# Editing a minibinder against NAD(P)H-flavin reductase

The target, NAD(P)H-flavin reductase from Gammaproteobacteria: MKTITCQVVEISPLTEHVYKVLLKPEQAVSFEAGQYLNFVMSEEDKRPFSIASAPESEIIELQIGAYGADSYPMQVIDRIKASATVQVEMPAGKAQFRADSERPILLLAGGTGFSYIKSIFEHLVNSQCQRPVIVYWGLREPSACYELEKTAQTIGKLAHSSFIPVVETPDENWQGKVGLVHEVAMKDIVSFEPYDIYLAGRFDMVGKVRQDFIEQGGIKAHMFADAFAFI

The starting 81-residue minibinder: MPKTLDQELRQLLYMFFMHDEEPYGFVDVDSVFEVLKEAMEGKYEDDEELAKRLKEAGLSDEDAKTLIAAFKKFKREWEAR

This is the structural model for those sequences.
Amino acid sequence: MKTITCQVVEISPLTEHVYKVLLKPEQAVSFEAGQYLNFVMSEEDKRPFSIASAPESEIIELQIGAYGADSYPMQVIDRIKASATVQVEMPAGKAQFRADSERPILLLAGGTGFSYIKSIFEHLVNSQCQRPVIVYWGLREPSACYELEKTAQTIGKLAHSSFIPVVETPDENWQGKVGLVHEVAMKDIVSFEPYDIYLAGRFDMVGKVRQDFIEQGGIKAHMFADAFAFI
Amino acid sequence: MPKTLDQELRQLLYMFFMHDEEPYGFVDVDSVFEVLKEAMEGKYEDDEELAKRLKEAGLSDEDAKTLIAAFKKFKREWEAR
């Protein structure tokens, strides 16, 4: 893990509360899809964010949810807006994509956990992965679904793939799935035994998903999430 | 150089809030950190007392329960070092 200086290329809203941040590293960087970085606020204050871009990208993308004017994530946004360069420590995390498997791939995320699975499915596209891939993304409501069309186009480049966005509270125009994302997956999939499973989201969601998927055939050793280090 | 207790505890908190979804507004993360430091020092007799202090810092009932479970795992692992 190294400290890297990055130029701030862009910061723009994806939604009212989620920001896209593009960083250009000043030196060559290496990471595996599904890893995160630590944003350096100070020597004593380093804040983790999933790397939303693929390892092949020259640009690091972050997708940062910031819901309060003085919240810890908003402090990061304010620092980025005020600075030409920032520092990050990277790579971090142990829930990276495992390329030495032939199993079908299940990517499931809630909220800004999408950053984690985006890095993975973009890498799968770049490497022309032939394994079946199913991608679930759970959000509260349709207005929170950033990048739906772009995501569907990207995943559509894979040989054998599905993209299933799921909202808890639909509006009159929503044509997709409704409910809790893991429950929708459990209705679609008879057994989780065949899959390598990659999860990101709130601790409570990831913990519930792990338990429920194991009860429906999932194999713990084939399940990956950053939250597992803490729950 | 080994990370300090404060650094590792802050990492737990930032990872806990990392993929947070709308809508609970501002949780006082510094107050949550101080409550957990007090819990490391043995100030609270049980989970109900700890949960009460976490909720006073802005956590919901559900989030307090989840954080307490993660904190207990953290504490066991820290003390085993």
């Amino acid at each position: 893990m190294k400290t890297i200086t990055c130029q701030v290329v862009e910061i723009s809203p994806l939604t009212e509360h989620v920001y896209k941040v593009l960083l250009k590293p000043e030196q060559a960087v290496s990471f595996e899809a599904g890893q995160y970085l630590n944003f350096v606020m100070s020597e004593e204050d380093k804040r983790p964010f999933s790397i939303a871009s693929a390892p092949e990208s020259e640009i690091i993308e972050l997708q940062i949810g910031a819901y309060g004017a003085d919240s810890y994530p908003m402090q990061v946004i304010d620092r980025i807006k005020a600075s030409a360069t920032v520092q990050v420590e990277m790579p971090a995390g142990k829930a990276q994509f495992r390329a030495d498997s032939e199993r079908p791939i299940l990517l499931l995320a809630g909220g800004t956990g999408f950053s984690y699975i985006k890095s993975i499915f973009e890498h799968l596209v770049n490497s022309q992965c032939q394994r079946p891939v199913i991608v679930y993304w759970g959000l509260r409501e349709p207005s929170a679904c950033y990048e739906l069309e772009k995501t569907a186009q990207t995943i559509g480049k894979l040989a054998h793939s599905s993209f299933i966005p799921v909202v808890e509270t639909p509006d009159e125009n929503w044509q997709g799935k409704v409910g809790l994302v893991h429950e929708v997956a459990m209705k679609d999939i008879v057994s989780f035994e065949p899959y390598d499973i990659y999860l990101a989201g709130r601790f409570d969601m990831v913990g519930k998903v792990r338990q429920d998927f194991i009860e429906q055939g999932g194999i713990k050793a084939h399940m990956f999430a950053d939250a597992f280090a803490f729950i | 150089m080994p990370k300090t207790l404060d650094q590792e505890l802050r990492q737990l908190l930032y990872m806990f809030f990392m993929h947070d979804e709308e809508p609970y507004g501002f949780v006082d993360v510094d107050s949550v950190f101080e409550v957990l430091k007090e819990a490391m020092e043995g100030k609270y007799e049980d989970d109900e007392e700890l949960a009460k202090r976490l909720k006073e810092a802005g956590l919901s009932d559900e989030d307090a329960k989840t954080l307490i479970a993660a904190f207990k795992k953290f504490k066991r692992e820290w003390e085993a070092r």

The binder's first helix lies across target residues Y36, P48 and F230, and the following loop reaches target T112, G113 and G201. Helices 2 and 3 face target Y67 and Y72, while helix 5 meets target R202, F203 and D204. All structures and binding effects here are computed predictions, not experimental results.

## Mutant 1: E22F/E62M/D63N

Binder E22 touches target Y67, the acidic E62 and D63 sit near target D204, and D63 forms a salt bridge with target R202. Predicted affinity is about unchanged, so the starting sequence remains the working design. F22 adds contact with target R140. Relief of charge repulsion may offset the lost salt bridge.

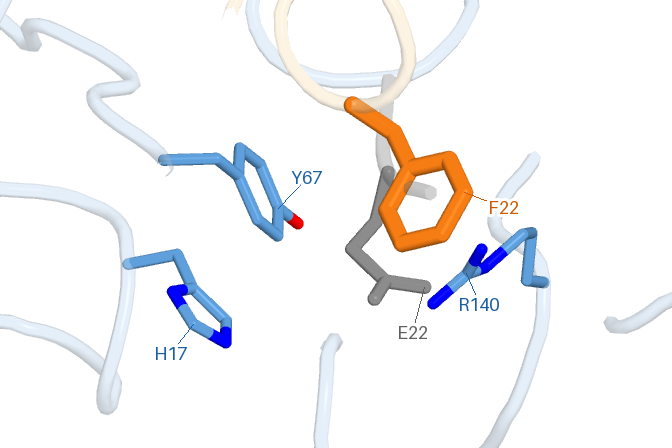
E22F, with the old side chain gray, the new one orange, and target H17, Y67 and R140 blue. The close-ups each come from a single predicted structure, whose polar contacts are dashed; the text goes by what most predictions agree on, which may be fewer bonds.

## Mutant 2: Q11L/D30E/D63A

Q11 in helix 1 grazes target Y36, D30 has no stable partner, and D63 pairs with target R202. The edits leave predicted affinity similar and are dropped. L11 rests against target P48 and F230, a hydrophobic gain that may balance the missing salt bridge.

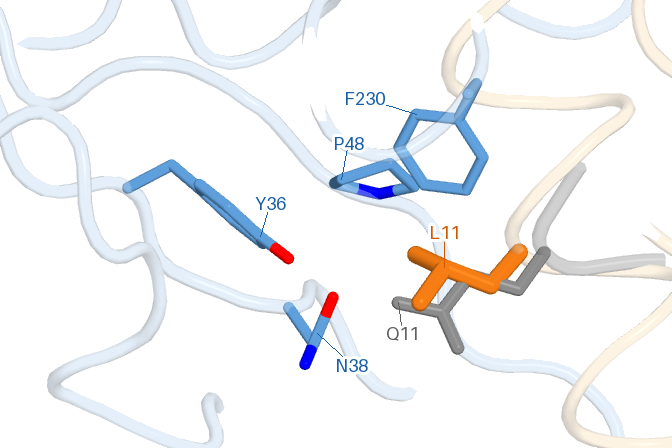
Q11L beside target Y36, P48 and F230.

## Mutant 3: Q11H/E21P

Q11 only brushes target Y36, and E21 in helix 2 lies near the like-charged target E168. Predicted affinity is higher, and this mutant becomes the working design.

H11 hydrogen-bonds to target Y36 and touches target F230, while P21 fits against target G65 and Y67. Binder H19 also gains a hydrogen bond to target S50. Proline removes a repulsive charge and may steady the start of its helix, but neither edit can be credited alone.

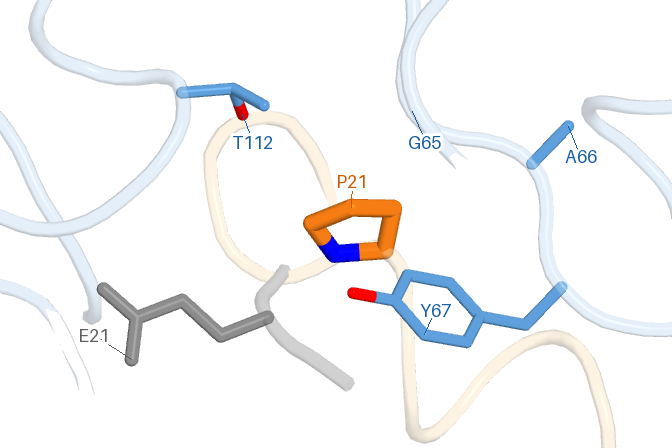
E21P near target G65 and Y67, with the old binder overlaid on the new pose.

## Mutant 4: F16W/G25A

F16 in helix 1 leans on target F203, and G25 in helix 2 skims target Y67 and S71. Together the edits lower predicted affinity. W16 reaches target I231 and A25 meets target Y67, but binder T66 and A70 lose target F203. The bulky indole may crowd helix 5 away.

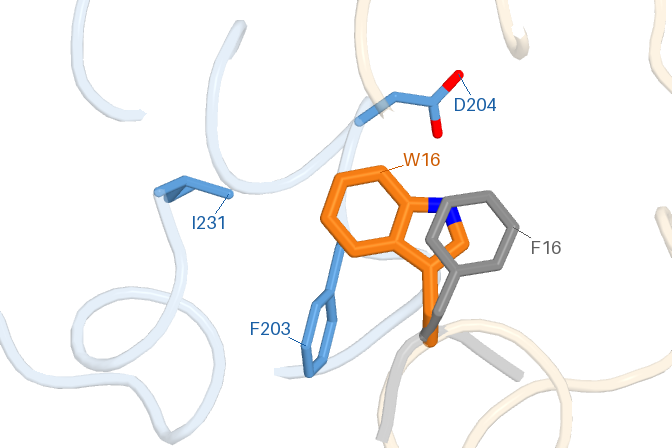
F16W among target F203, D204 and I231.

## Mutant 5: H19E/V29I/T66N

Loop residue H19 hydrogen-bonds to target S50 and nestles among target T112, G113, A200 and G201. V29 touches target Y72, and T66 touches target F203 and D204. This mutant has lower predicted affinity. I29 keeps its partner, but E19 retains only target G201 and N66 only target D204. A carboxylate may fill the histidine's pocket poorly.

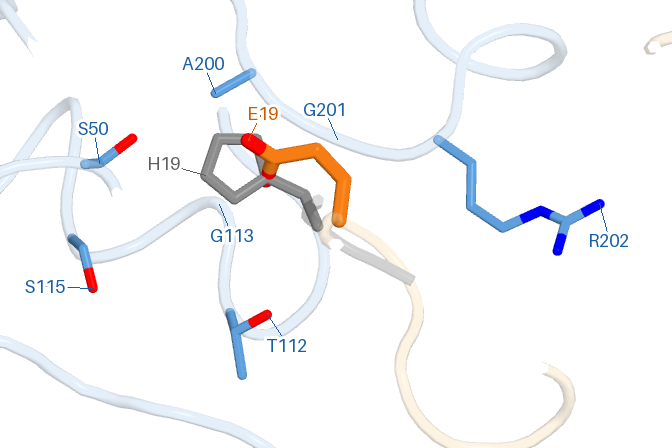
H19E with target S50, T112, G113 and G201.

## Mutant 6: H19Q/D63E/K73M

H19 occupies its pocket, D63 pairs with target R202, and K73 hydrogen-bonds to the backbone of target A229. Predicted affinity comes out lower. E63 preserves the salt bridge, but Q19 makes only a backbone hydrogen bond to target T112, and M73 cannot donate lysine's bond. Binder D20 also loses its salt bridge to target R202. These polar losses plausibly add up.

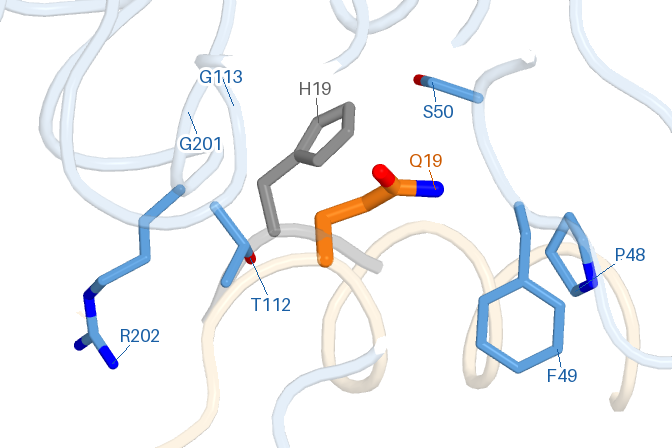
H19Q near target S50, T112 and R202.

## Mutant 7: H19T/E22L/D63W

H19 bonds to target S50, E22 contacts target Y67 and R140, and D63 pairs with target R202. The result is lower predicted affinity. T19 touches only target G201, L22 has no lasting contact, and W63 lies against target R202, which binder D20 releases. Lost salt bridges and an underfilled pocket may both contribute.

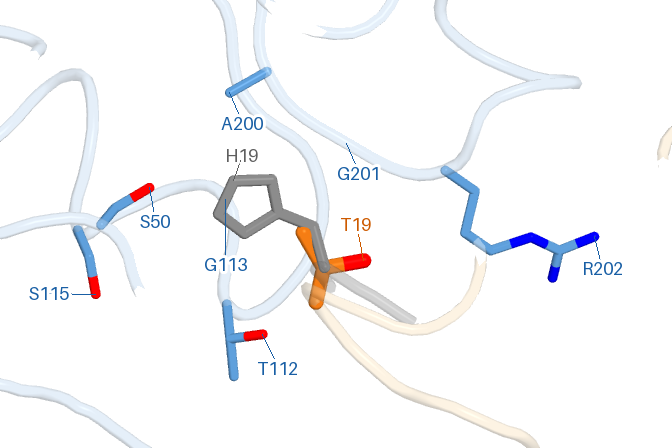
H19T beside target S50, G201 and R202.

## Mutant 8: M15L/H19P/P21G

M15 in helix 1 contacts target Y36, P48, D226 and F230, H19 bonds to target S50, and P21 rests on target G65 and Y67. Predicted affinity is far lower.

L15 trades target Y36 and D226 for F203. P19 and G21 both form backbone hydrogen bonds with target T112, but the old side-chain packing is gone. Moving a rigid proline into the loop and leaving a flexible glycine behind probably reshapes this segment.

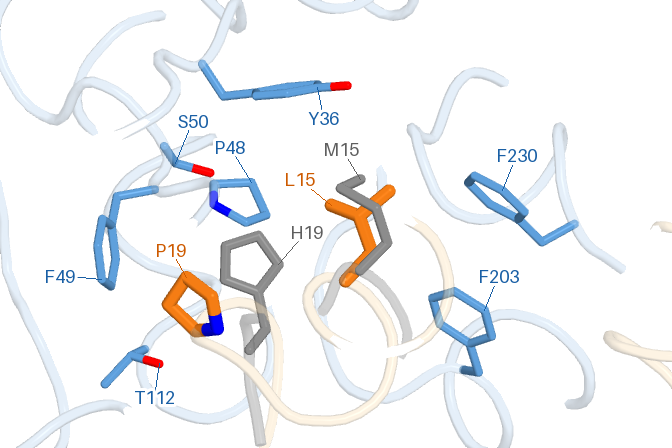
H19P and M15L with target Y36, P48, S50 and F230.

## Mutant 9: F16Y/Y24F/D63E

F16 touches target F203, Y24 in helix 2 covers target Y72 and P73, and D63 pairs with target R202. The combination lowers predicted affinity. Y16 keeps its contact, while F24 and E63 lose their partners, which might contribute to the decline.

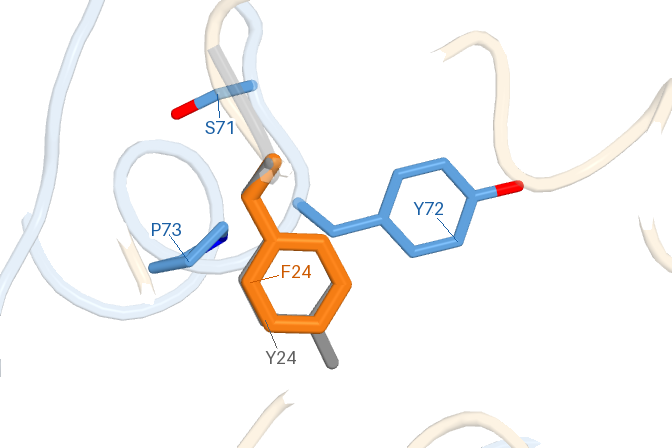
Y24F near target S71, Y72 and P73.

## Mutant 10: F16Y/Y24F

The same aromatic edits, facing target F203, Y72 and P73, now come without D63E. Predicted affinity is again lower than the working design's, so the decline does not require D63E. Both rings keep their partners, and the contacts leave this result unexplained.

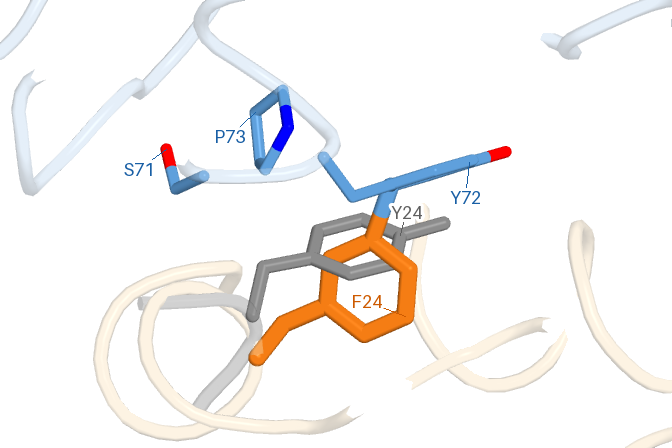
Y24F alongside target S71, Y72 and P73.

## Mutant 11: Y24F/G25A/A70V

Y24 lies on target Y72 and P73, G25 hardly reaches target Y67, and A70 in helix 5 touches target F203. With higher predicted affinity, this mutant takes over as the working design.

F24 and V70 keep those partners, and A25 settles against target Y67. Alanine may stabilize helix 2, and valine may cover target F203 more fully. Only A70V is absent from the earlier losing mutants, but those carrying Y24F or G25A also changed F16, so credit remains uncertain.

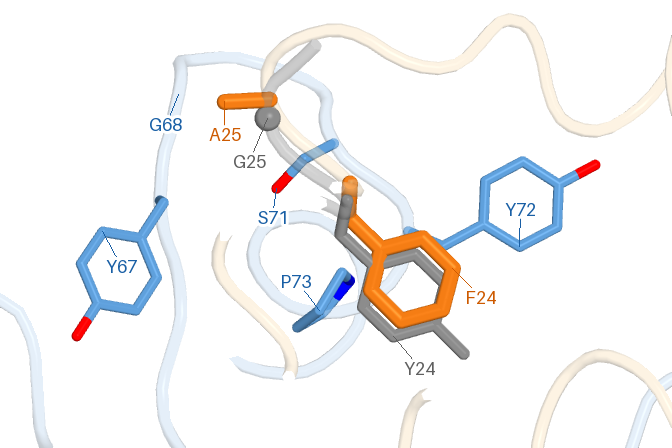
Y24F and G25A with target Y67, Y72 and P73.

## Mutant 12: Y14D/H19S/P23A

Y14 in helix 1 hydrogen-bonds to target D45 and R47, H19 bonds to target S50, and P23 has no regular partner. Predicted affinity stays about level, and the edits are not kept. D14 bonds to target Y72 but sits near the acidic target D45, S19 shifts to target F203, and A23 grazes target R202. New contacts from binder M18 to target R47, Y72 and P73 may compensate for the losses.

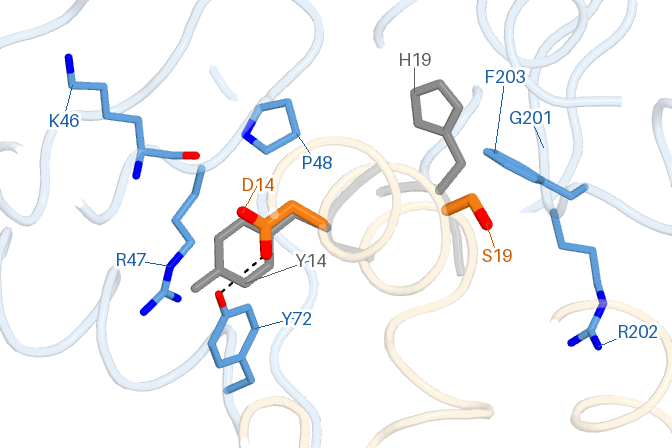
Y14D and H19S with target R47, Y72 and F203.

## Mutant 13: H11N/F16L/D30N

H11 and D30 hydrogen-bond to target Y36 and Y72 respectively, and F16 touches target F203. Little changes in predicted affinity, so the working design stands. Both bonds disappear, while L16 still meets target F203. A new bond from binder Q7 to the backbone of target E43 may make up the difference.

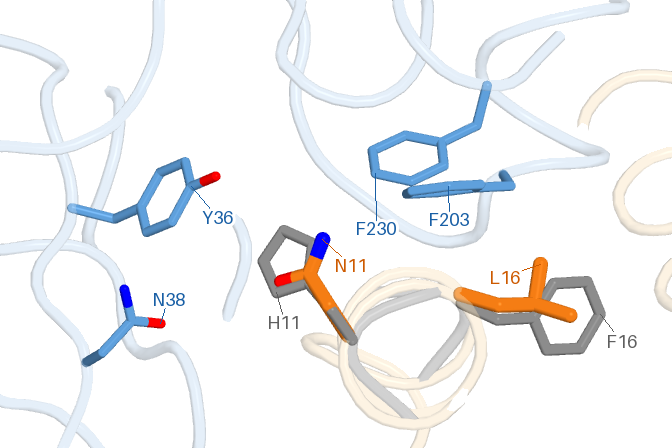
H11N and F16L near target Y36, F203 and F230.

## Mutant 14: H19T/D30E

H19 sits beside target S50, and D30 in helix 3 bonds to target Y72. Replacing them gives lower predicted affinity. T19 keeps only target G201, E30 disengages, and binder F24 leaves target Y72 and P73. Threonine likely underfills the pocket, with no new contacts to compensate.

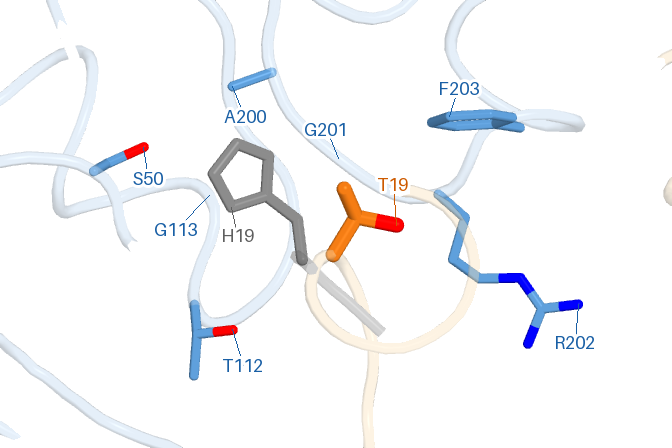
H19T among target S50, T112, G113 and G201.

## Mutant 15: H19S/V29A

H19 bonds to target S50, and V29 in helix 3 rests on target Y72. Predicted affinity is lower. S19 moves to target R202 and F203, while binder A29, F24 and D30 all lose target Y72, although binder F17 and M18 gain it. Since mutant 12 tolerates H19S, trimming V29 may matter, but the accompanying edits differ.

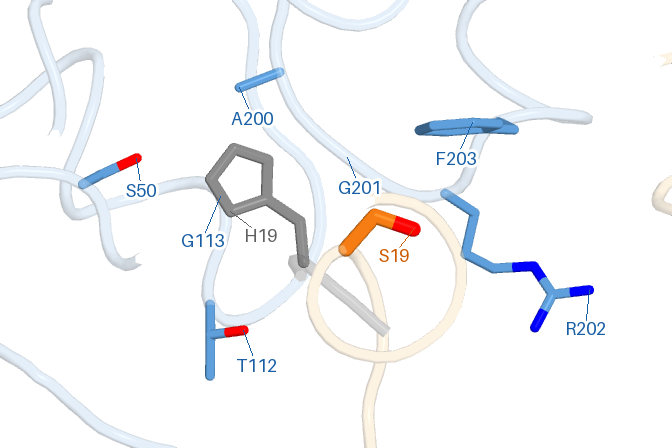
H19S beside target S50, R202 and F203.

## What this target wants from a binder

The best design by predicted affinity carries Q11H/E21P/Y24F/G25A/A70V: MPKTLDQELRHLLYMFFMHDPEPFAFVDVDSVFEVLKEAMEGKYEDDEELAKRLKEAGLSDEDAKTLIAVFKKFKREWEAR

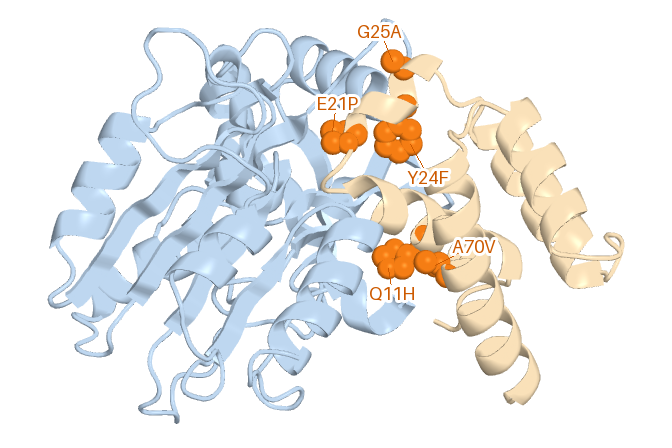
The final complex, with the target pale blue, the binder pale orange and side chains changed from the start as orange spheres.

The predictions favor a hydrophobic first helix, with binder L12, M15, F16 and M18 covering target Y36, P48, F203 and F230. In the loop, they favor H19 bonded to target S50 and an acidic D20 beside target R202. P21, F24, A25 and V29 supply nonpolar surface for target Y67 and Y72, while V70 meets target F203 and K73 bonds to the backbone of target A229. Binder position 11 appears more tolerant.

The models argue against replacing H19, since all but one such mutant have lower predicted affinity, and especially against combining H19P with M15L/P21G. They also disfavor rings larger than phenylalanine at binder position 16. Each of these preferences is inferred from edits made in combination.